Changing a minibinder against a nonstructural protein

The starting design is a 94-residue minibinder that rests its second and third helices against the target, a nonstructural protein or possibly one domain of it. All structures and outcomes here are computed predictions, untested by experiment.

Target sequence: MIFKIFAIYDQKAGAYLPPFFLPTDGMATRTFSDCVNKEDHQFHAHPADYTLFGLGEFDDETAAIIPFEVVKSYGTGVEFIDQPPPEI

Starting design: NFSPKEQERIREVGERFYALAKELKSKVENDEFSARDIHRALDIIDEMLKTSSRKLKQIGSKLAEALALFQMGQASKEALIKAFDDALREYENQ

Predicted structure:
């Protein structure tokens, strides 16, 4: 199976959290969004400090790591904060 | 409702998920949970999310989140055990 490789950058630490694997970008963005929107999560407390990146792909049959030429930004935690729609 | 082929797929994926989740919960409890076990779990979750079953999709999505947090060092061993336990209980609750 081909997994996608992700990491969250912590701007205050100047470093990435340990990378993680998920099958799709949609799972990664959903995971990050859910963490940002949990009141007790560190991503919720400082959402501007965290950025979700896609780093590349991993083939679990061959152990091949295929990095993207450029890491893909999915945005900071601020972009994932749930907002209720304006009442009309 | 589902076609007979899709009903068979949901049953087959669900049964494989249930057996694997029991094994992996035990591995986490015994400090035997490896990176390969994460990939095994993510593989069956991908299959669950591809079914037409809302229940399998919900179970798979929650477990994928817990596994991602664990890989990042953002979830404890106990949190991962609870996530597997919750997934098993939700599957059993038809």
């Amino acid at each position: 199976m081909i997994f996608k490789i992700f990491a969250i950058y912590d701007q205050k630490a100047g470093a990435y959290l340990p990378p993680f694997f998920l099958p799709t970008d949609g799972m990664a963005t959903r995971t990050f969004s859910d963490c940002v929107n949990k009141e007790d999560h560190q991503f919720h407390a400082h959402p501007a400090d965290y950025t979700l990146f896609g780093l590349g792909e991993f083939d679990d049959e061959t152990a091949a790591i295929i990095p993207f030429e450029v890491v893909k930004s999915y945005g900071t935690g601020v972009e994932f904060i749930d907002q209720p729609p304006p009442e009309i | 409702n589902f076609s007979p082929k899709e009903q068979e797929r949901i049953r087959e994926v669900g049964e494989r998920f249930y057996a694997l989740a029991k094994e992996l919960k035990s591995k986490v409890e015994n400090d035997e949970f490896s990176a390969r076990d994460i990939h095994r779990a993510l593989d069956i979750i991908d299959e669950m999310l591809k079914t037409s079953s809302r229940k399998l999709k919900q179970i798979g999505s929650k477990l994928a989140e817990a596994l991602a947090l664990f890989q990042m060092g953002q979830a404890s061993k106990e949190a991962l055990i609870k996530a597997f336990d919750d997934a098993l209980r939700e599957y059993e609750n038809q």

On the binder's second helix, His39 and Leu42 lie against the target's strand residues Phe3 and Phe21, while Asp43 and Asp46 meet the target's Met1. On the third helix, Ala68, Gln71 and Met72 gather around the target's Phe20, and Ser61, Glu65 and Leu69 follow a target helix from Arg30 to Cys35. Each variant is made from the best design so far, the running best, and compared with it.

1. If the starting design acquires aspartate in place of Leu49 and glutamate in place of Ala79, which way does binding move? Sharply upward, the prediction says, and this becomes the running best. Asp49, on the second helix, touches the target's Met27 as leucine does, while position 79, on the fourth helix, has no steady target contact in either form. The contacts do not explain the gain, and neither change can take sole credit.

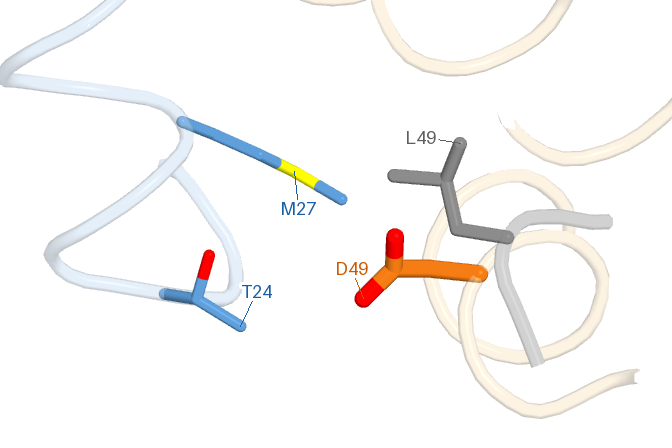
Aspartate (orange) in place of Leu49 (gray), with the target's Thr24 and Met27 in blue. Only one of the repeated predictions is pictured each time, with dashes for its possible hydrogen bonds; the description keeps to bonds found in a majority of the models.

2. Would phenylalanine in place of Leu69 hurt how the binder sticks? Yes, it is predicted to hurt, so leucine stays. Leucine rests on the target's Cys35, and the ring reaches the target's Thr31 and His41 as well. Meanwhile the binder's Leu42 loses touch with the target's Leu22, suggesting that the added bulk disturbs the fit elsewhere.

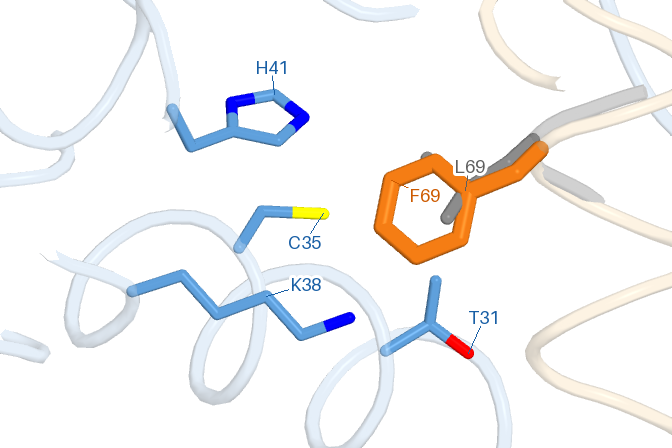
Phenylalanine in place of Leu69, with the target's Thr31, Cys35 and His41.

3. Are glutamates in place of Leu42 and Asp46, with methionine in place of Gln71, likely to strengthen binding? No, predicted binding is far weaker, and the variant is dropped. In the running best, Leu42 nestles among the target's Phe3, Phe21, Leu22 and Pro23, Asp46 touches that proline, and Gln71 hydrogen-bonds to the target's Phe21 backbone. The variant cannot be placed reliably on the target. Charge in a greasy patch is a plausible cause, though the changes are not separated.

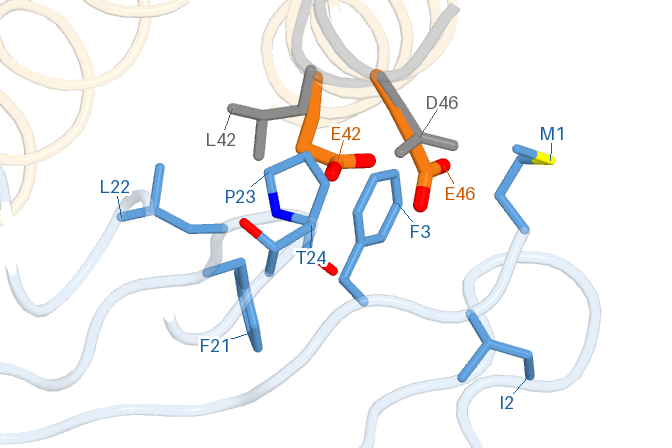
Glutamates in place of Leu42 and Asp46, laid onto the earlier pose, with the target's Phe3, Phe21 and Pro23.

4. Does a variant with isoleucine in place of Leu69 and lysine in place of Met72 retain, exceed or fall short of the running best's binding? It is predicted to fall far short and is set aside. The original leucine touches the target's Cys35 and the methionine its Ile8 and Phe20, but the variant finds no convincing arrangement. Lysine's charge may suit that nonpolar surface poorly, and isoleucine's branching could also matter.

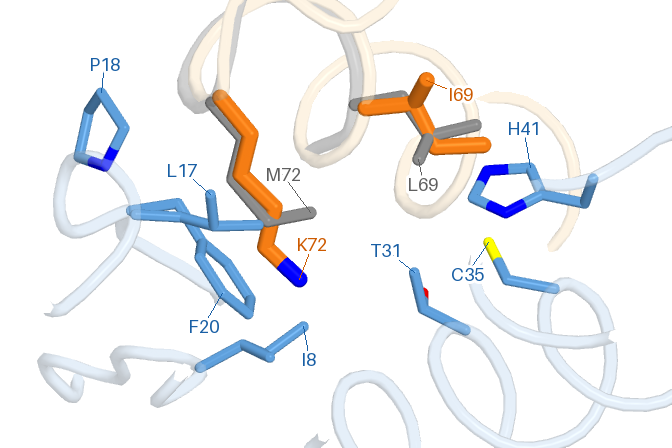
Lysine in place of Met72 and isoleucine in place of Leu69, laid onto the earlier pose, with the target's Ile8, Phe20 and Cys35.

5. Do phenylalanine in place of Ile45 and aspartate in place of Gln71 raise, lower or preserve binding? They lower predicted binding greatly, and neither is kept. Ile45, on the second helix, leans on the target's Met27, and Gln71 lies against the target's Phe20. How the variant docks is uncertain. The ring may crowd the interface, or aspartate, shorter and lacking an amide, may forfeit glutamine's hydrogen bond to the target backbone.

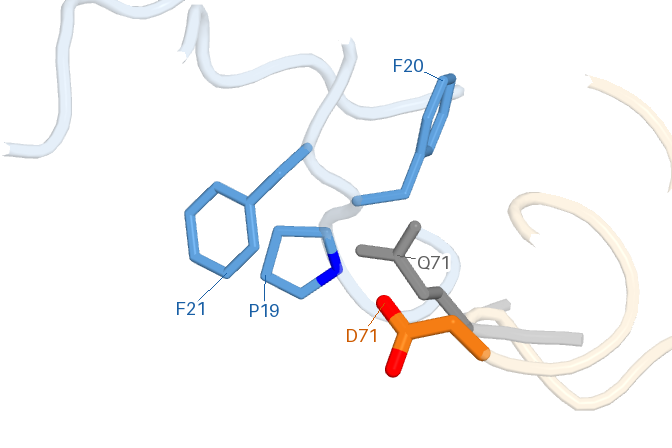
Aspartate in place of Gln71, laid onto the earlier pose, with the target's Pro19, Phe20 and Phe21.

6. How does arginine in place of Gln58 alter the interaction? It leaves the modelled interaction about the same, so glutamine stays. Neither side chain makes steady contact with the target from this spot on the third helix, which probably explains the indifference.

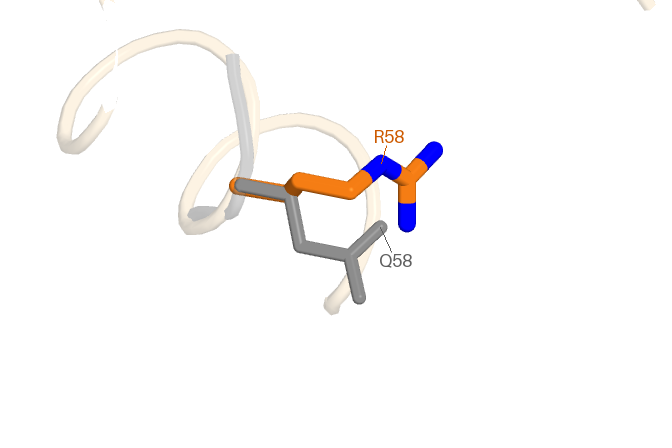
Arginine in place of Gln58, with no target residue near enough to draw.

7. Suppose the running best acquires tryptophan in place of Ser61: where does binding go? Upward, by prediction, and the change is carried forward. Serine hydrogen-bonds to the target's Arg30. Tryptophan trades that bond for packing across the target's Gly26, Met27, Arg30 and Ile88. Covering this helix surface with a broad ring seems to be worth more than the polar link.

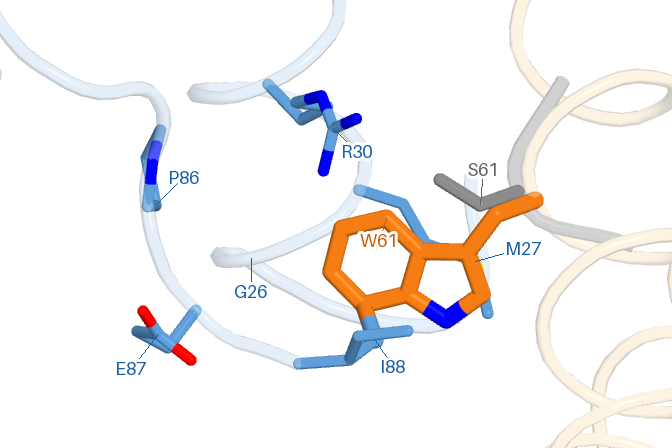
Tryptophan in place of Ser61, with the target's Gly26, Met27, Arg30 and Ile88.

8. Would phenylalanine in place of Trp61 loosen the binder's hold? No, it is predicted to have no real effect, and tryptophan stays. The smaller ring still lies on the target's Met27 and Arg30 but misses its Gly26 and Ile88. An aromatic face against the methionine and arginine therefore appears to be enough.

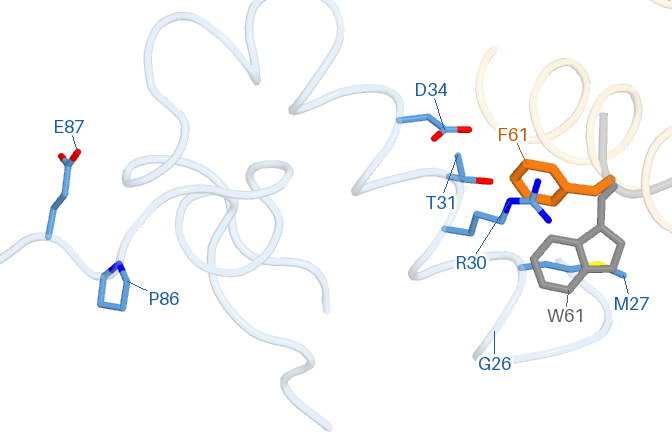
Phenylalanine in place of Trp61, with the target's Gly26, Met27 and Arg30.

9. Is binding likely to strengthen with isoleucine in place of Leu42, threonine in place of Asp46 and methionine in place of Trp61? No, it is expected to weaken, and the running best stands. Isoleucine loses leucine's contact with the target's Leu22, while threonine keeps aspartate's contacts with the target's Met1 and Pro23. Methionine reaches the same target residues as phenylalanine in variant 8, but without a ring. Poorer packing at 42 or 61 could be responsible, though no change is isolated.

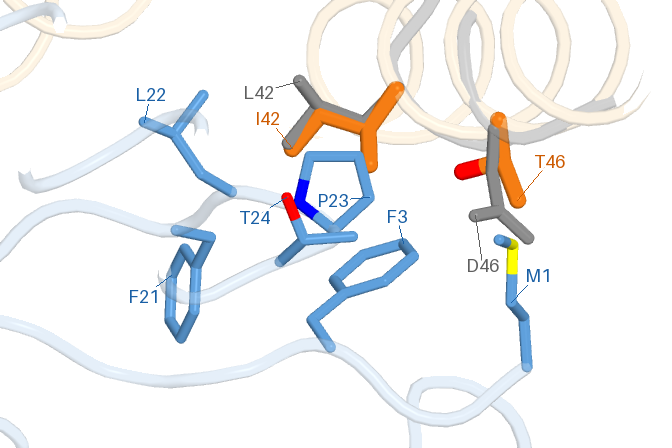
Isoleucine in place of Leu42 and threonine in place of Asp46, with the target's Met1, Phe3, Phe21, Leu22 and Pro23.

10. With histidine in place of Asp49, does binding match, exceed or fall short of the running best? It falls short in the prediction, so aspartate remains. Both touch the target's Met27, leaving the difference unexplained by contacts. A preference for a small or negative side chain here would fit this result and variant 1.

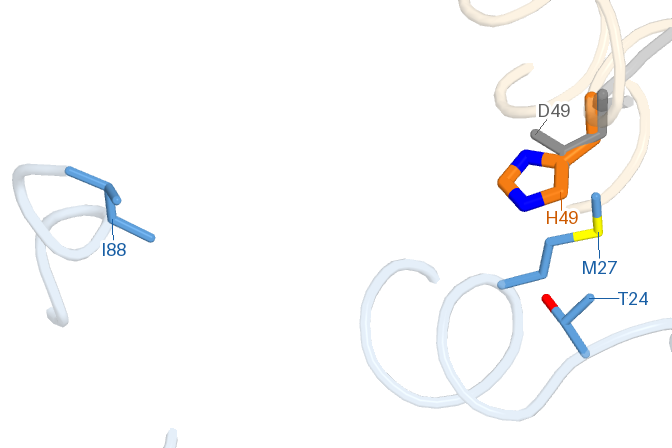
Histidine in place of Asp49, with the target's Thr24, Met27 and Ile88.

11. Does lysine in place of Asp43 raise, lower or preserve binding? It raises predicted binding and joins the running best. Aspartate touches the target's Met1 but sits near another negative charge, the target's Asp60. Lysine keeps the methionine contact, lies against the target's Phe3 and forms a salt bridge with that Asp60. Turning repulsion into attraction is the likely benefit.

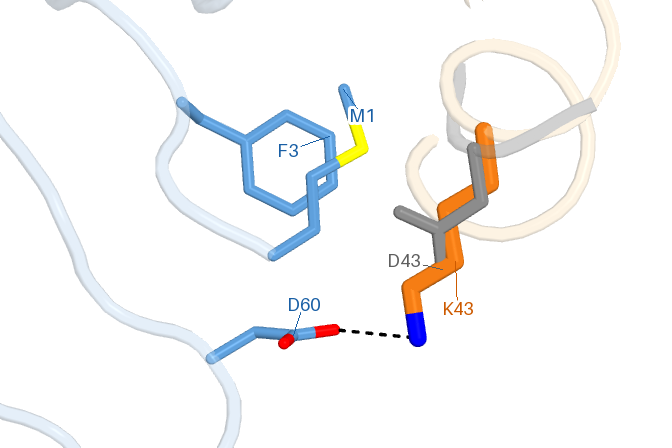
Lysine in place of Asp43, with the target's Met1, Phe3 and Asp60.

12. What does serine in place of Trp61 do to the interaction? The computed interaction is diminished, and tryptophan is kept. Serine recovers its hydrogen bond to the target's Arg30, but the ring's packing disappears, and the binder's Lys57 and Gln58 lose contact with the target's Ile88. This supports the reading of variant 7.

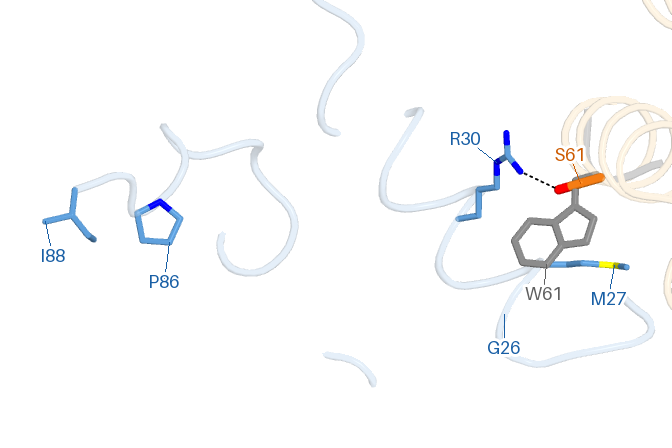
Serine in place of Trp61, with the target's Gly26, Met27, Arg30 and Ile88.

13. If the running best takes threonine in place of Ser34, leucine in place of His39 and alanine in place of Lys55, which way does binding move? It is predicted to move upward, and all three changes are kept. Binder positions 34, in a loop, and 55, on the third helix, have no steady target contact before or after. Leucine keeps histidine's contacts with the target's Phe3 and Phe21 but not with its Phe58. A nonpolar side chain may suit those rings better, although the other changes could contribute.

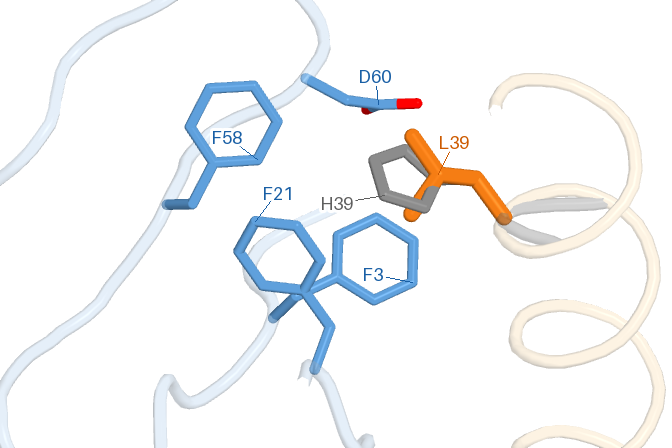
Leucine in place of His39, with the target's Phe3, Phe21 and Phe58.

14. Would histidine in place of Leu39, with glutamate in place of Ala64, hurt binding? Yes, it is predicted to hurt badly, and both are discarded. Histidine touches the target's Phe3 and Phe58 but loses its Phe21. On the third helix, alanine only grazes the target's Leu22 and Met27, whereas glutamate presses on them and hydrogen-bonds to the target's Thr31. The binder's Gln74 gains a hydrogen bond to the target's Gln42, but binder residues Lys57 and Gln58 leave the target's Ile88, and the binder's Trp61 leaves the target's Gly26. Since earlier designs tolerate His39, glutamate in a tight space is the likelier cause, though it is not tested alone.

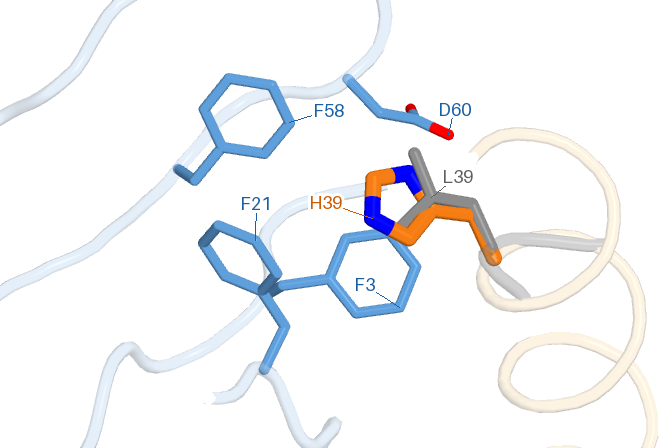
Histidine in place of Leu39, with the target's Phe3, Phe21 and Phe58.

15. Is arginine in place of Met72 likely to strengthen binding? No, it is predicted to weaken it greatly, so methionine stays. Arginine keeps the contacts with the target's Ile8 and Phe20 and adds its Pro18. The binder's Gln71 and Gln74 also gain packing against the target's Phe21 and Phe43, respectively. The extra contacts apparently cannot repay the cost of putting a charge on this nonpolar patch.

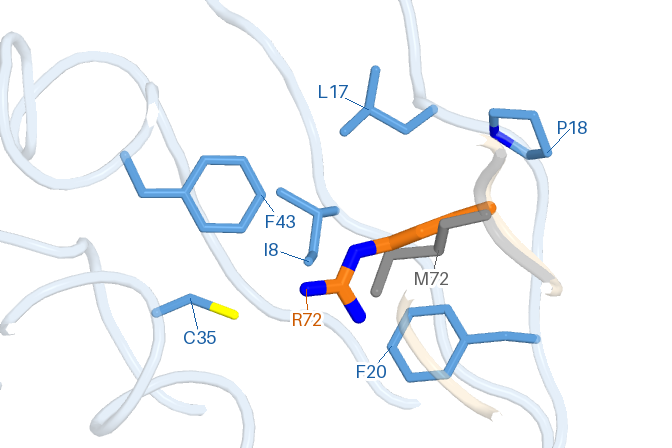
Arginine in place of Met72, with the target's Ile8, Pro18 and Phe20.

16. Does a variant with arginine in place of Lys57, leucine in place of Ala64 and glutamate in place of Met72 retain, exceed or fall short of the running best's binding? Its computed binding falls far short, and it is not kept. These third-helix positions originally meet the target at Ile88, at Leu22 and Met27, and at Ile8 and Phe20, respectively. No dependable placement emerges for the variant. Charge at 72 is again a suspect, but bulk at 64 or the change at 57 may share the blame.

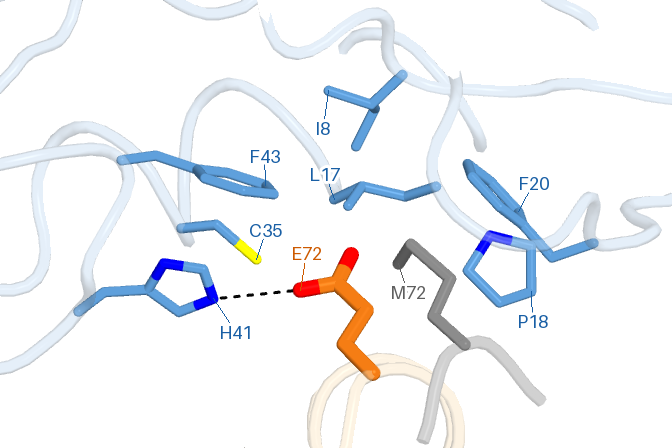
Glutamate in place of Met72, laid onto the earlier pose, with the target's Ile8, Pro18 and Phe20.

The best design overall is variant 13, which has a confidently modelled interface and is predicted to bind far better than the start. It carries Thr34, Leu39, Lys43, Asp49, Ala55, Trp61 and Glu79.

Final design: NFSPKEQERIREVGERFYALAKELKSKVENDEFTARDILRALKIIDEMDKTSSRALKQIGWKLAEALALFQMGQASKEELIKAFDDALREYENQ

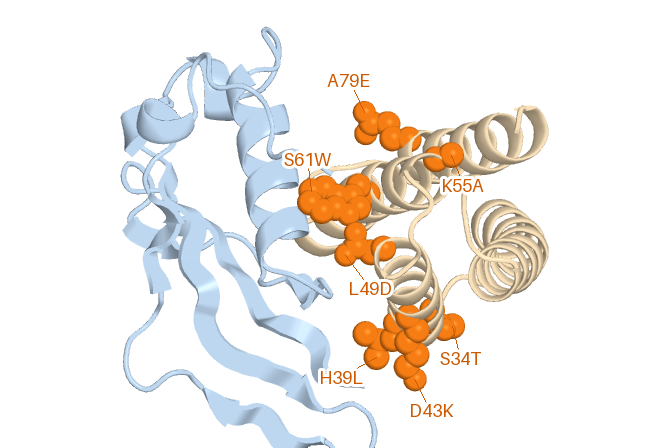
The final complex, with the target in pale blue, the binder in pale orange and the side chains that differ from the start as orange spheres.

Against this target, the predictions favor a nonpolar core with a few well-placed polar partners. On the binder's second helix, that means leucines at 39 and 42 against the target's Phe3 and Phe21, a positive charge at 43 facing the target's Asp60, and aspartate at 49. On the third helix, they favor an aromatic ring at 61 over the target's Met27 and Arg30, leucine at 69, and methionine at 72 on the target's Ile8 and Phe20. A small residue at 64 and glutamine at 71, with its bond to the target backbone, also look worth keeping, although the evidence for these, as for 39 and 42, comes from combined changes.

The predictions argue against charge at binder position 72, and more tentatively at 42 and 64. They also disfavor aspartate at 43, histidine at 49, serine at 61 and phenylalanine at 69. Touching more of this target appears to help only when the side chain's size and chemistry suit the surface it meets.